Student: How does a nanobody grip a site where greasy side chains sit among charged ones? The target is an acyl-CoA thioesterase from Bacillales, and covering its nonpolar surface means coming close to groups that normally face water.

Target sequence: MAYSETTIEVRYAETDQMGVVYHANYLAWLEIGRKNFMDDLHLSYYEMEQEGYFMPVLDVSLHYVSPLRYGQNAVVRTWLKGYDGIRTIYGYEVRIEKTGHIALIGETKHACVRKDNFKPVAMRRVLKKWDNKYQELIKAGSEG

Starting nanobody: EVQLVESGGGLVQAGGSLRLSCVASGIESLGIFMAWYRQPPGNERDWVATIIGGRTGYADSVKGRFTVSRDNAKNTLYLQMNSLEPEDTATYYCWDADREIWGQGTLVTVSS

Computed backbone of the complex, before any changes:
């Protein structure tokens, strides 16, 4: 099963008055994990955008389990949870590095559009490199 | 069961206006990524307009004449069609990309 892990040091500016990471800041961490996951596959949003496409986020689902605090490190694990050639679903798990306890479980859903006019397009038709890689990952995951 | 139902189609003279509605049932809210398509008689389904959150995009043939919008409180997607031309004659469909569902369509006929 292919996944990527990213360690993030919690910054004081990311915490709220209750002494814990403010809930919205996890989204930025998930983005970092998603970018690093793609980097590990030799894929990039930059390359996709140069080819004329965007991958907007359609849906975000987060479940908060345990707080993270200043002074801790977070480990963001990212994987491809679903892909059908049109829609892409990433899964995320954020753990407290020192204890291994889960802080957050998340999911983001994406689809592809043309950069110039937001026309919906299928990744399998316009981004063959991405489609091939993600098809391989889904097949390998179903065998594991 | 989740359904999308289009309405507001009909016969209109060239130069006229219509507002199409697409109402979702069986769900609490429309997806963030919605689009309008149309199928002219005897032709393939063509993309018309997209709305993703607060951002919109339009096919060249309708830019400046059509406006896509949504009312989240009513779970309704709209297509305001102004300055209609006979070439706009088609069955219009809404599409929810989040759920990959289509409406059944509403016929718009523009007479010269």
């Amino acid at each position: 099963m292919a996944y990527s892990e990213t360690t993030i040091e919690v910054r004081y500016a990311e915490t709220d008055q209750m002494g814990v990471v403010y809930h919205a800041n996890y989204l930025a961490w998930l983005e970092i994990g998603r970018k690093n996951f793609m980097d590990d596959l030799h894929l990039s949003y930059y390359e996709m955008e140069q080819e004329g496409y965007f991958m907007p986020v359609l849906d975000v689902s987060l479940h908060y389990v345990s707080p993270l605090r200043y002074g801790q490190n977070a480990v963001v694990r990212t994987w491809l949870k679903g892909y059908d050639g049109i829609r892409t679903i990433y899964g995320y798990e954020v753990r407290i590095e020192k204890t291994g306890h889960i802080a957050l479980i998340g999911e983001t859903k994406h689809a592809c559009v043309r950069k110039d006019n937001f026309k919906p397009v299928a990744m399998r038709r316009v981004l063959k490199k991405w489609d091939n890689k993600y098809q391989e990952l889904i097949k390998a995951g179903s065998e594991g | 069961e989740v359904q999308l139902v289009e309405s507001g189609g009909g016969l209109v003279q060239a130069g006229g206006s219509l507002r199409l509605s697409c109402v979702a049932s069986g769900i609490e809210s429309l997806g963030i990524f919605m689009a309008w398509y149309r199928q002219p008689p005897g032709n393939e389904r063509d993309w018309v307009a997209t709305i993703i959150g607060g951002r919109t995009g339009y096919a060249d043939s309708v830019k400046g004449r059509f406006t896509v919008s949504r009312d989240n409180a009513k779970n309704t997607l709209y297509l305001q069609m102004n300055s209609l031309e006979p070439e706009d004659t088609a069955t219009y469909y809404c599409w929810d990309a989040d759920r990959e569902i289509w409406g059944q369509g509403t016929l718009v006929t523009v007479s010269s």

Tutor: The target's strands present Leu58, Ala111 and Val113, along with charged Asp59 and Lys109. Its loops add Pro56, Arg87 and the run of Asn117, Phe118, Lys119 and Pro120. The binder's CDR1 lies against the strands, CDR2 against target Phe118 and CDR3 against target Arg87 and Pro120, while framework Trp47 meets target Asn117, Lys119 and Pro120. Numbering is sequential along each chain and follows no antibody scheme. Every structure and outcome here is a computed view of the interface, with no laboratory measurement behind it.

Student: What happens with F33D/R55S?

Tutor: It scores far below the starting design. In CDR1, Phe33 lies against target Leu58, Ala111, Val113 and Pro120, while Arg55 in CDR2 leans on target Phe118. The candidate has no reliable placement on the target. Putting a carboxylate into that nonpolar patch is probably costly, though shortening binder position 55 may contribute.

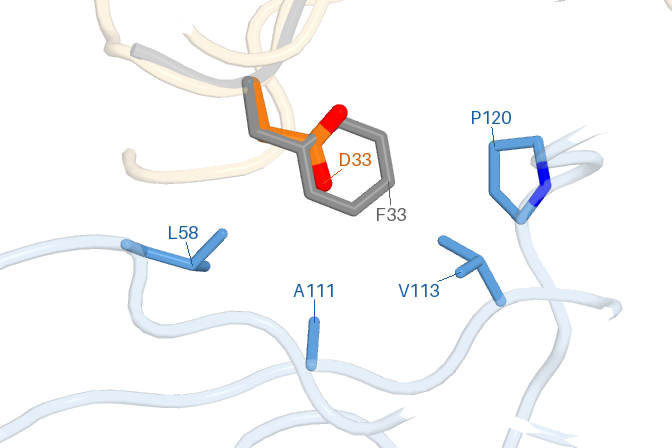
F33D laid onto the earlier design's pose, with the old side chain gray, the new one orange, and target Leu58, Ala111, Val113 and Pro120 blue. These views use one predicted model apiece and draw its polar contacts as dashes; the description keeps to bonds found in a majority of the models.

Student: And I32L/G57A?

Tutor: Predicted affinity is far lower. Binder Ile32 contacts target Leu58, and Gly57 in CDR2 only grazes target Asn117 and Phe118. These modest contacts don't explain why the candidate's position becomes uncertain. Glycine may permit a backbone shape that alanine resists.

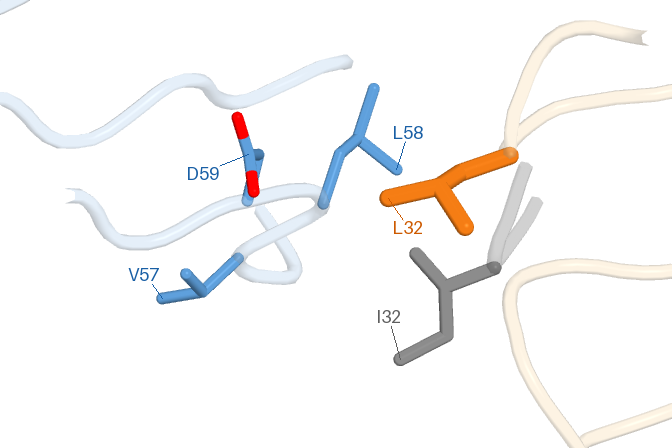
I32L beside target Val57, Leu58 and Asp59.

Student: How does T50W/E100D fare?

Tutor: It also scores far below the start, without a dependable pose. Thr50 in CDR2 both rests on target Phe118 and hydrogen-bonds to its backbone, an arrangement that bulky tryptophan is unlikely to reproduce. Glu100 in CDR3 lies against target Arg87, and the effect of shortening it can't be separated here.

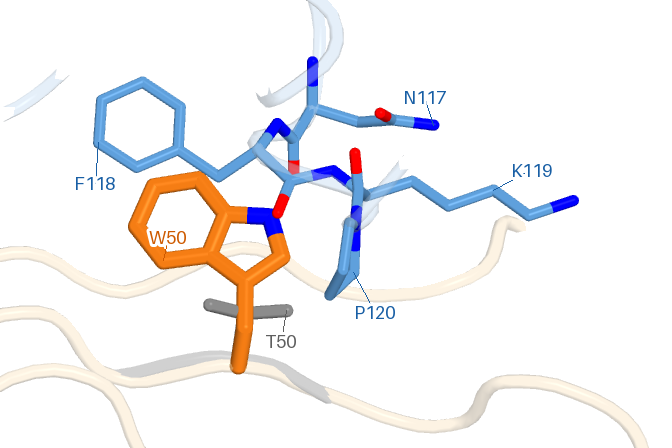
T50W laid onto the earlier design's pose, with target Asn117, Phe118, Lys119 and Pro120.

Student: What about F33M/A97L?

Tutor: This candidate scores above the start and becomes the parent sequence, on which further substitutions are made. Binder Met33 keeps target Leu58, Val113 and Pro120 but gives up Ala111. In CDR3, Ala97 hardly reaches target Arg87, whereas Leu97 contacts target Leu58 and Ala111. Two nonpolar side chains may cover the patch better together, but neither can be credited alone.

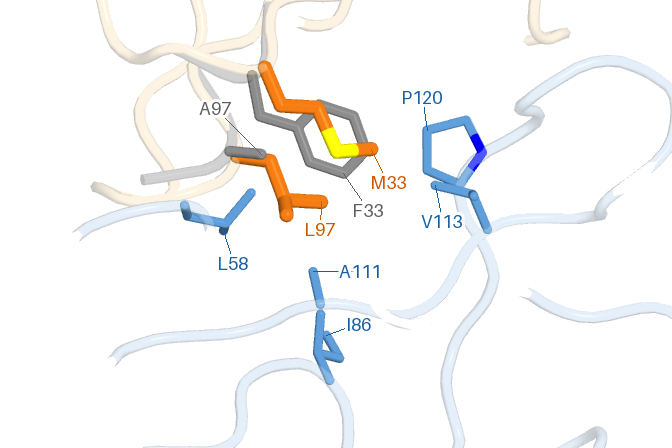
F33M/A97L with target Leu58, Ile86, Ala111, Val113 and Pro120.

Student: What does T50L/I52L do?

Tutor: It scores far below the parent sequence. Both original CDR2 residues touch target Phe118, and the candidate cannot be placed with confidence. Leucine has no hydroxyl to replace binder Thr50's hydrogen bond, and altered branching at position 52 could also disturb the fit.

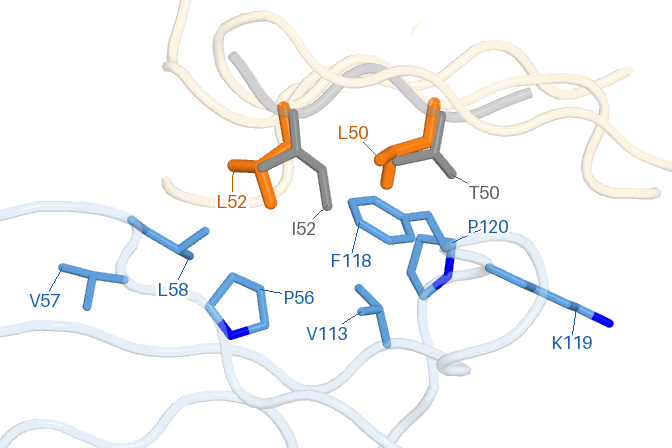
T50L/I52L with target Pro56, Val57, Leu58, Val113, Phe118, Lys119 and Pro120.

Student: And T50K/Y58F?

Tutor: Predicted affinity is again far lower, and the pose is unresolved. Binder Tyr58 only brushes target Asn117, so losing its hydroxyl seems the smaller disturbance. Lysine can donate hydrogen bonds, but it is probably too long to meet target Phe118's backbone as threonine does.

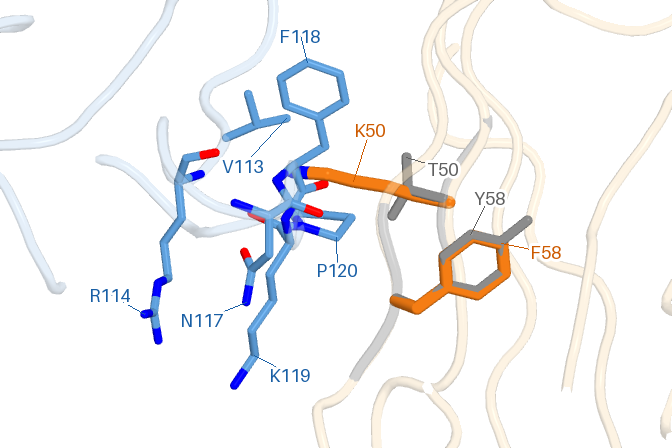
T50K/Y58F laid onto the earlier design's pose, with target Val113, Arg114, Asn117, Phe118, Lys119 and Pro120.

Student: What comes of D98T/E100D?

Tutor: Predicted affinity is higher, so both substitutions enter the parent sequence. In CDR3, Asp98 sits near the like charge of target Asp59. Neutral Thr98 settles against that residue, keeping the contact with target Leu58 and the backbone hydrogen bond to target Arg87. Binder Asp100 gains contact with Arg87 but remains near target Asp84. Reduced repulsion at position 98 is a plausible contributor. Since E100D is tolerated here, T50W looks the likelier cause of that earlier drop.

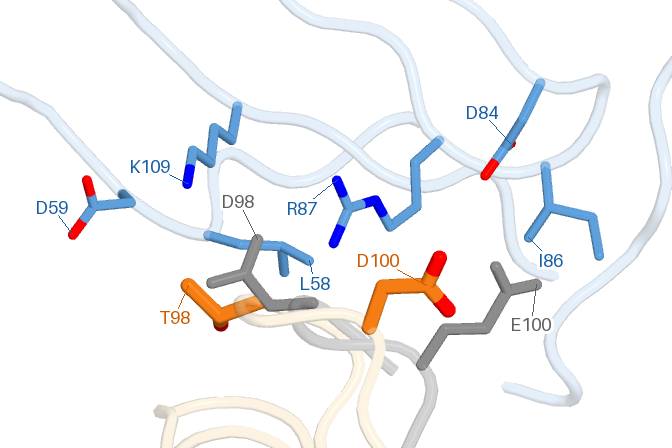
D98T/E100D with target Leu58, Asp59, Asp84, Ile86, Arg87 and Lys109.

Student: How about I52G/D100F?

Tutor: That scores below the parent sequence. Binder Ile52 contacts target Pro56 and Phe118, while glycine scarcely reaches Phe118. Binder Phe100 removes a repulsion and lies on target Ile86 and Arg87, but Thr98 loses its backbone bond to Arg87. Binder Met33 also trades target Pro120 for Pro56 and Phe118, perhaps shifting toward the gap that glycine leaves.

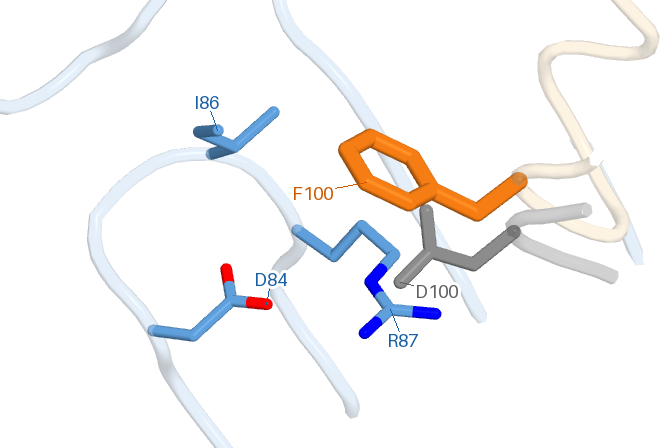
D100F beside target Asp84, Ile86 and Arg87.

Student: What is the outcome for T50Q/Y58Q?

Tutor: Far lower predicted affinity, with no trustworthy pose. It replaces binder Thr50, bonded to target Phe118, and binder Tyr58, at the edge of target Asn117. Glutamine is polar and uncharged, which suggests that position 50 needs threonine's compact shape as well as a hydrogen-bond donor.

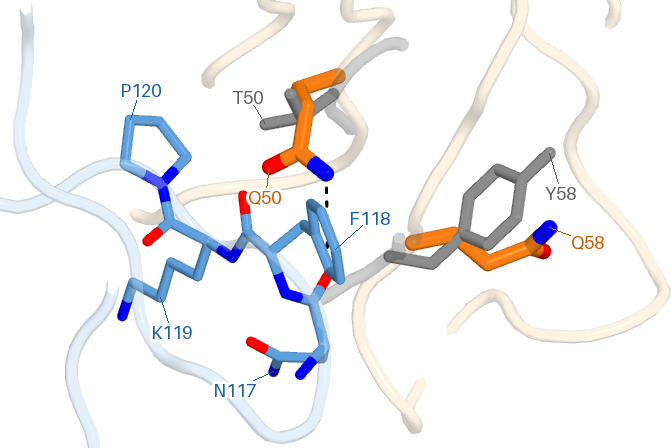
T50Q/Y58Q with target Asn117, Phe118, Lys119 and Pro120.

Student: And R55G/T98V?

Tutor: It scores about level with the parent sequence, which stays. Binder Gly55 loses most of the contact with target Phe118. Binder Val98 keeps target Leu58 but loses Asp59 and the backbone bond to Arg87. Elsewhere, binder Ile52 reaches target Leu58, and binder Leu97 and Asp100 gain, respectively, a contact and a salt bridge with target Arg87. Gains and losses may cancel.

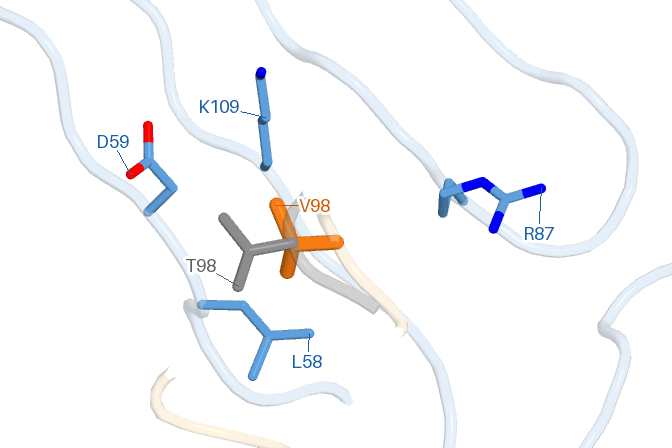
T98V among target Leu58, Asp59, Arg87 and Lys109.

Student: What does I32L/R55K give?

Tutor: Predicted affinity is essentially unchanged. Binder Leu32 still meets target Leu58, and binder Lys55 lies on target Phe118 as arginine does. This points toward G57A as the trouble in I32L/G57A, although the parent sequence now differs.

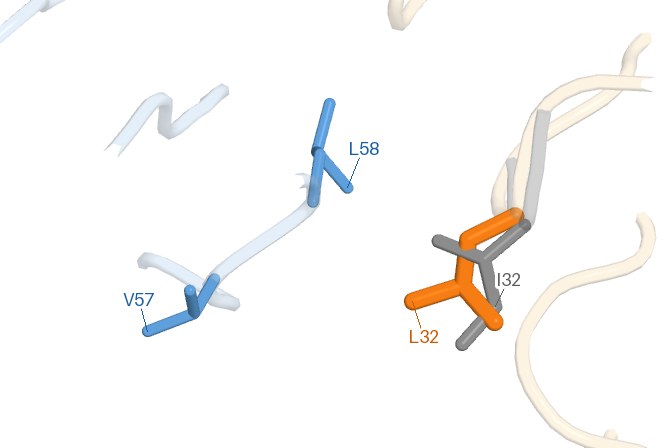
I32L next to target Val57 and Leu58.

Student: How does T50W/W95I compare?

Tutor: It scores far below the parent sequence and finds no convincing placement. Besides replacing the threonine bonded to target Phe118, it removes CDR3's Trp95, whose broad ring covers target Ile86 and Pro120. Either loss could be damaging.

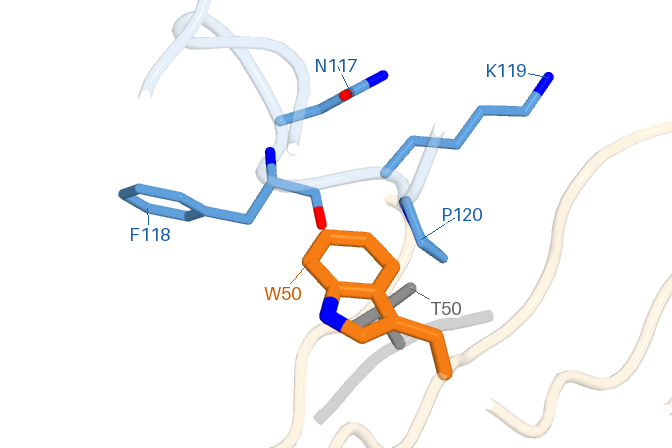
T50W near target Asn117, Phe118, Lys119 and Pro120.

Student: What about L97E/D100R?

Tutor: There is little change in predicted affinity. Binder Leu97, which in the current parent sequence rests on target Pro120, becomes a glutamate touching target Leu58 and Ala111, with a backbone hydrogen bond to Arg87. Binder Arg100 turns repulsion from target Asp84 into a salt bridge but brings positive charge beside target Arg87. It seems to exchange one electrostatic conflict for another.

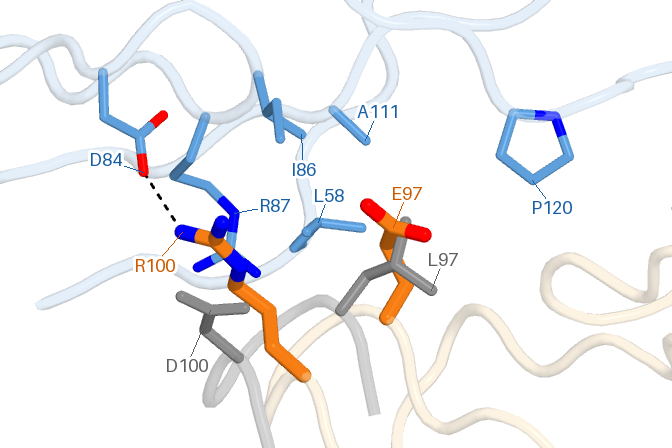
L97E/D100R with target Leu58, Asp84, Ile86, Arg87, Ala111 and Pro120.

Student: And I32L/T98E?

Tutor: The candidate roughly ties with the parent sequence. Binder Leu32 keeps target Leu58. Binder Glu98 forms a salt bridge with target Lys109, but puts negative charge near target Asp59 and gives up threonine's contact with Leu58 and backbone bond to Arg87. Those costs may offset the attraction.

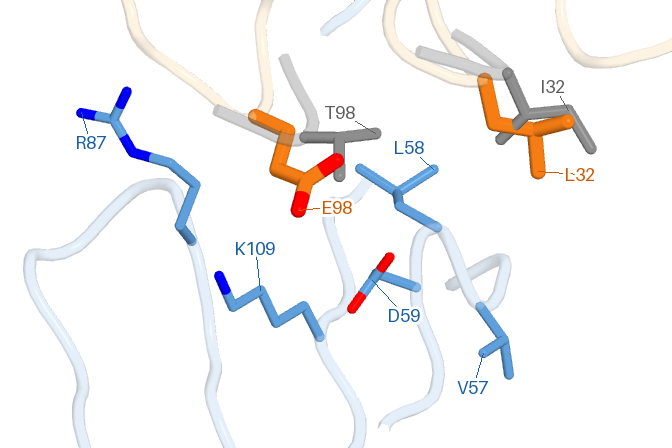
I32L/T98E with target Val57, Leu58, Asp59, Arg87 and Lys109.

Student: What happens with I32W/Y58S?

Tutor: Predicted affinity stays about the same. Despite its size, binder Trp32 has the same partner as isoleucine, target Leu58. Binder Ser58 skims target Asn117 just as tyrosine does. Both positions appear tolerant of changes in size.

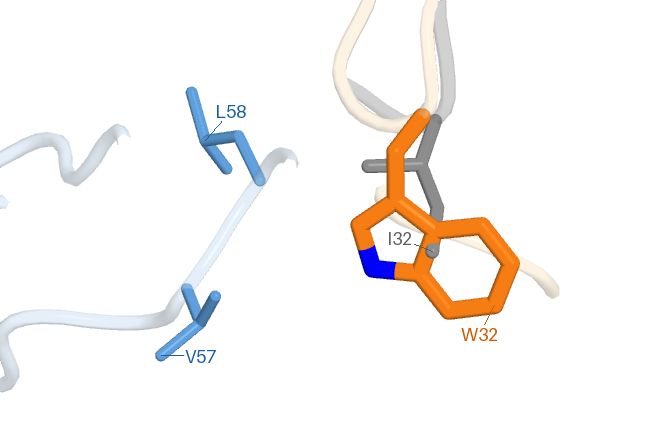
I32W beside target Val57 and Leu58.

Student: How about R55T/T56Y?

Tutor: It scores on a par with the parent sequence, which is again retained. Binder Thr55 preserves the contact with target Phe118, while neighboring Tyr56 remains as marginal to that residue as threonine. The added ring apparently finds little to cover.

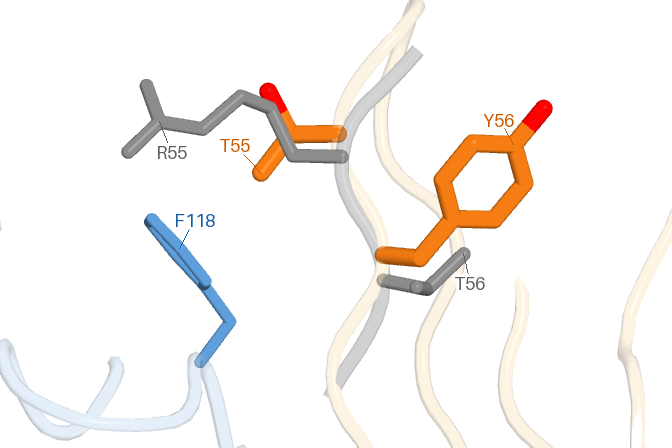
R55T/T56Y near target Phe118.

Student: What does R55Q/T98L do?

Tutor: It scores above the parent sequence and replaces it. Binder Gln55 stays on target Phe118. Binder Leu98 gives up target Asp59 and the backbone bond to Arg87, and spans Leu58 and Lys109, where lysine's hydrocarbon stem may suit it. Binder Leu97 now touches target Arg87, and binder Asp100 forms a salt bridge with Arg87, clear of target Asp84. Those two gains also accompany R55G/T98V without a net benefit, so leucine's reach is an appealing explanation, though R55Q may contribute.

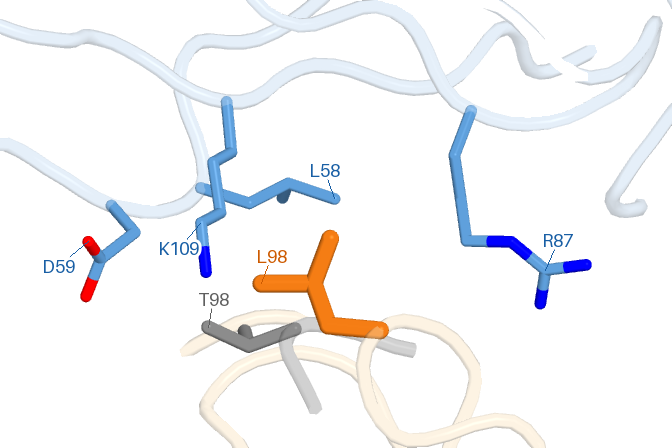
T98L among target Leu58, Asp59, Arg87 and Lys109.

Student: And L98N/D100N?

Tutor: Predicted affinity is lower. Binder Asn98 gains a hydrogen bond to target Leu58's backbone and a backbone bond with target Arg87, but loses Lys109. Binder Asn100 touches Arg87 without the salt bridge, and binder Leu97 loses both its contact and its backbone bond there. The new hydrogen bonds apparently don't repay those losses.

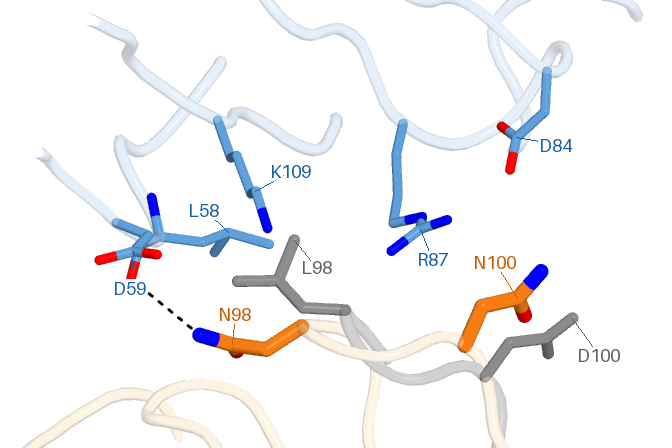
L98N/D100N with target Leu58, Asp59, Asp84, Arg87 and Lys109.

Student: Which design is best overall?

Tutor: The one carrying F33M/R55Q/A97L/D98L/E100D. It scores far above the start, and its interface is predicted with confidence.

Final sequence: EVQLVESGGGLVQAGGSLRLSCVASGIESLGIMMAWYRQPPGNERDWVATIIGGQTGYADSVKGRFTVSRDNAKNTLYLQMNSLEPEDTATYYCWDLLRDIWGQGTLVTVSS

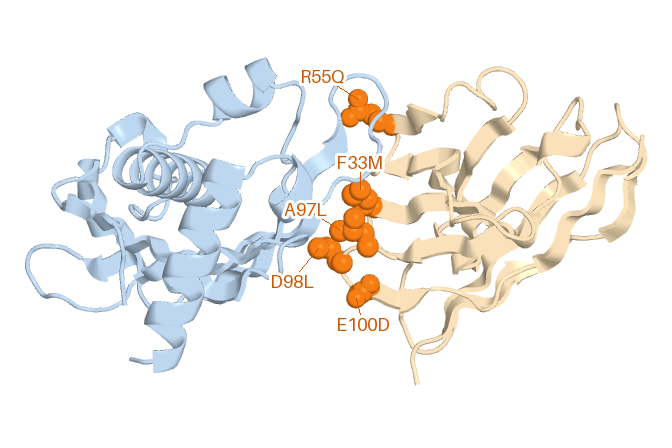
The whole final complex, with the target pale blue, the binder pale orange and side chains that differ from the start as orange spheres.

Student: So what does this target want from a binder?

Tutor: The predictions favor nonpolar cover for the target's strands: binder Ile32 and Met33 on Leu58, Met33 also on Val113, Leu97 on Ala111, and Leu98 across Leu58 and Lys109. They favor keeping binder Thr50, whose small side chain bonds to target Phe118's backbone, with binder Ile52 alongside and Trp47 and Trp95 against target Pro120. Binder Asp100 supplies a partner for target Arg87, while binder positions 32 and 55 accept varied side chains.

Above all, they argue against larger residues at binder position 50: every such candidate scores far below its parent sequence, although each carries a second substitution. More tentatively, avoid aspartate at binder position 33, glycine at 52, alanine at 57 and paired asparagines at 98 and 100. Before adding a charge, check all its neighbors, because a salt bridge here can come with a repulsion next door.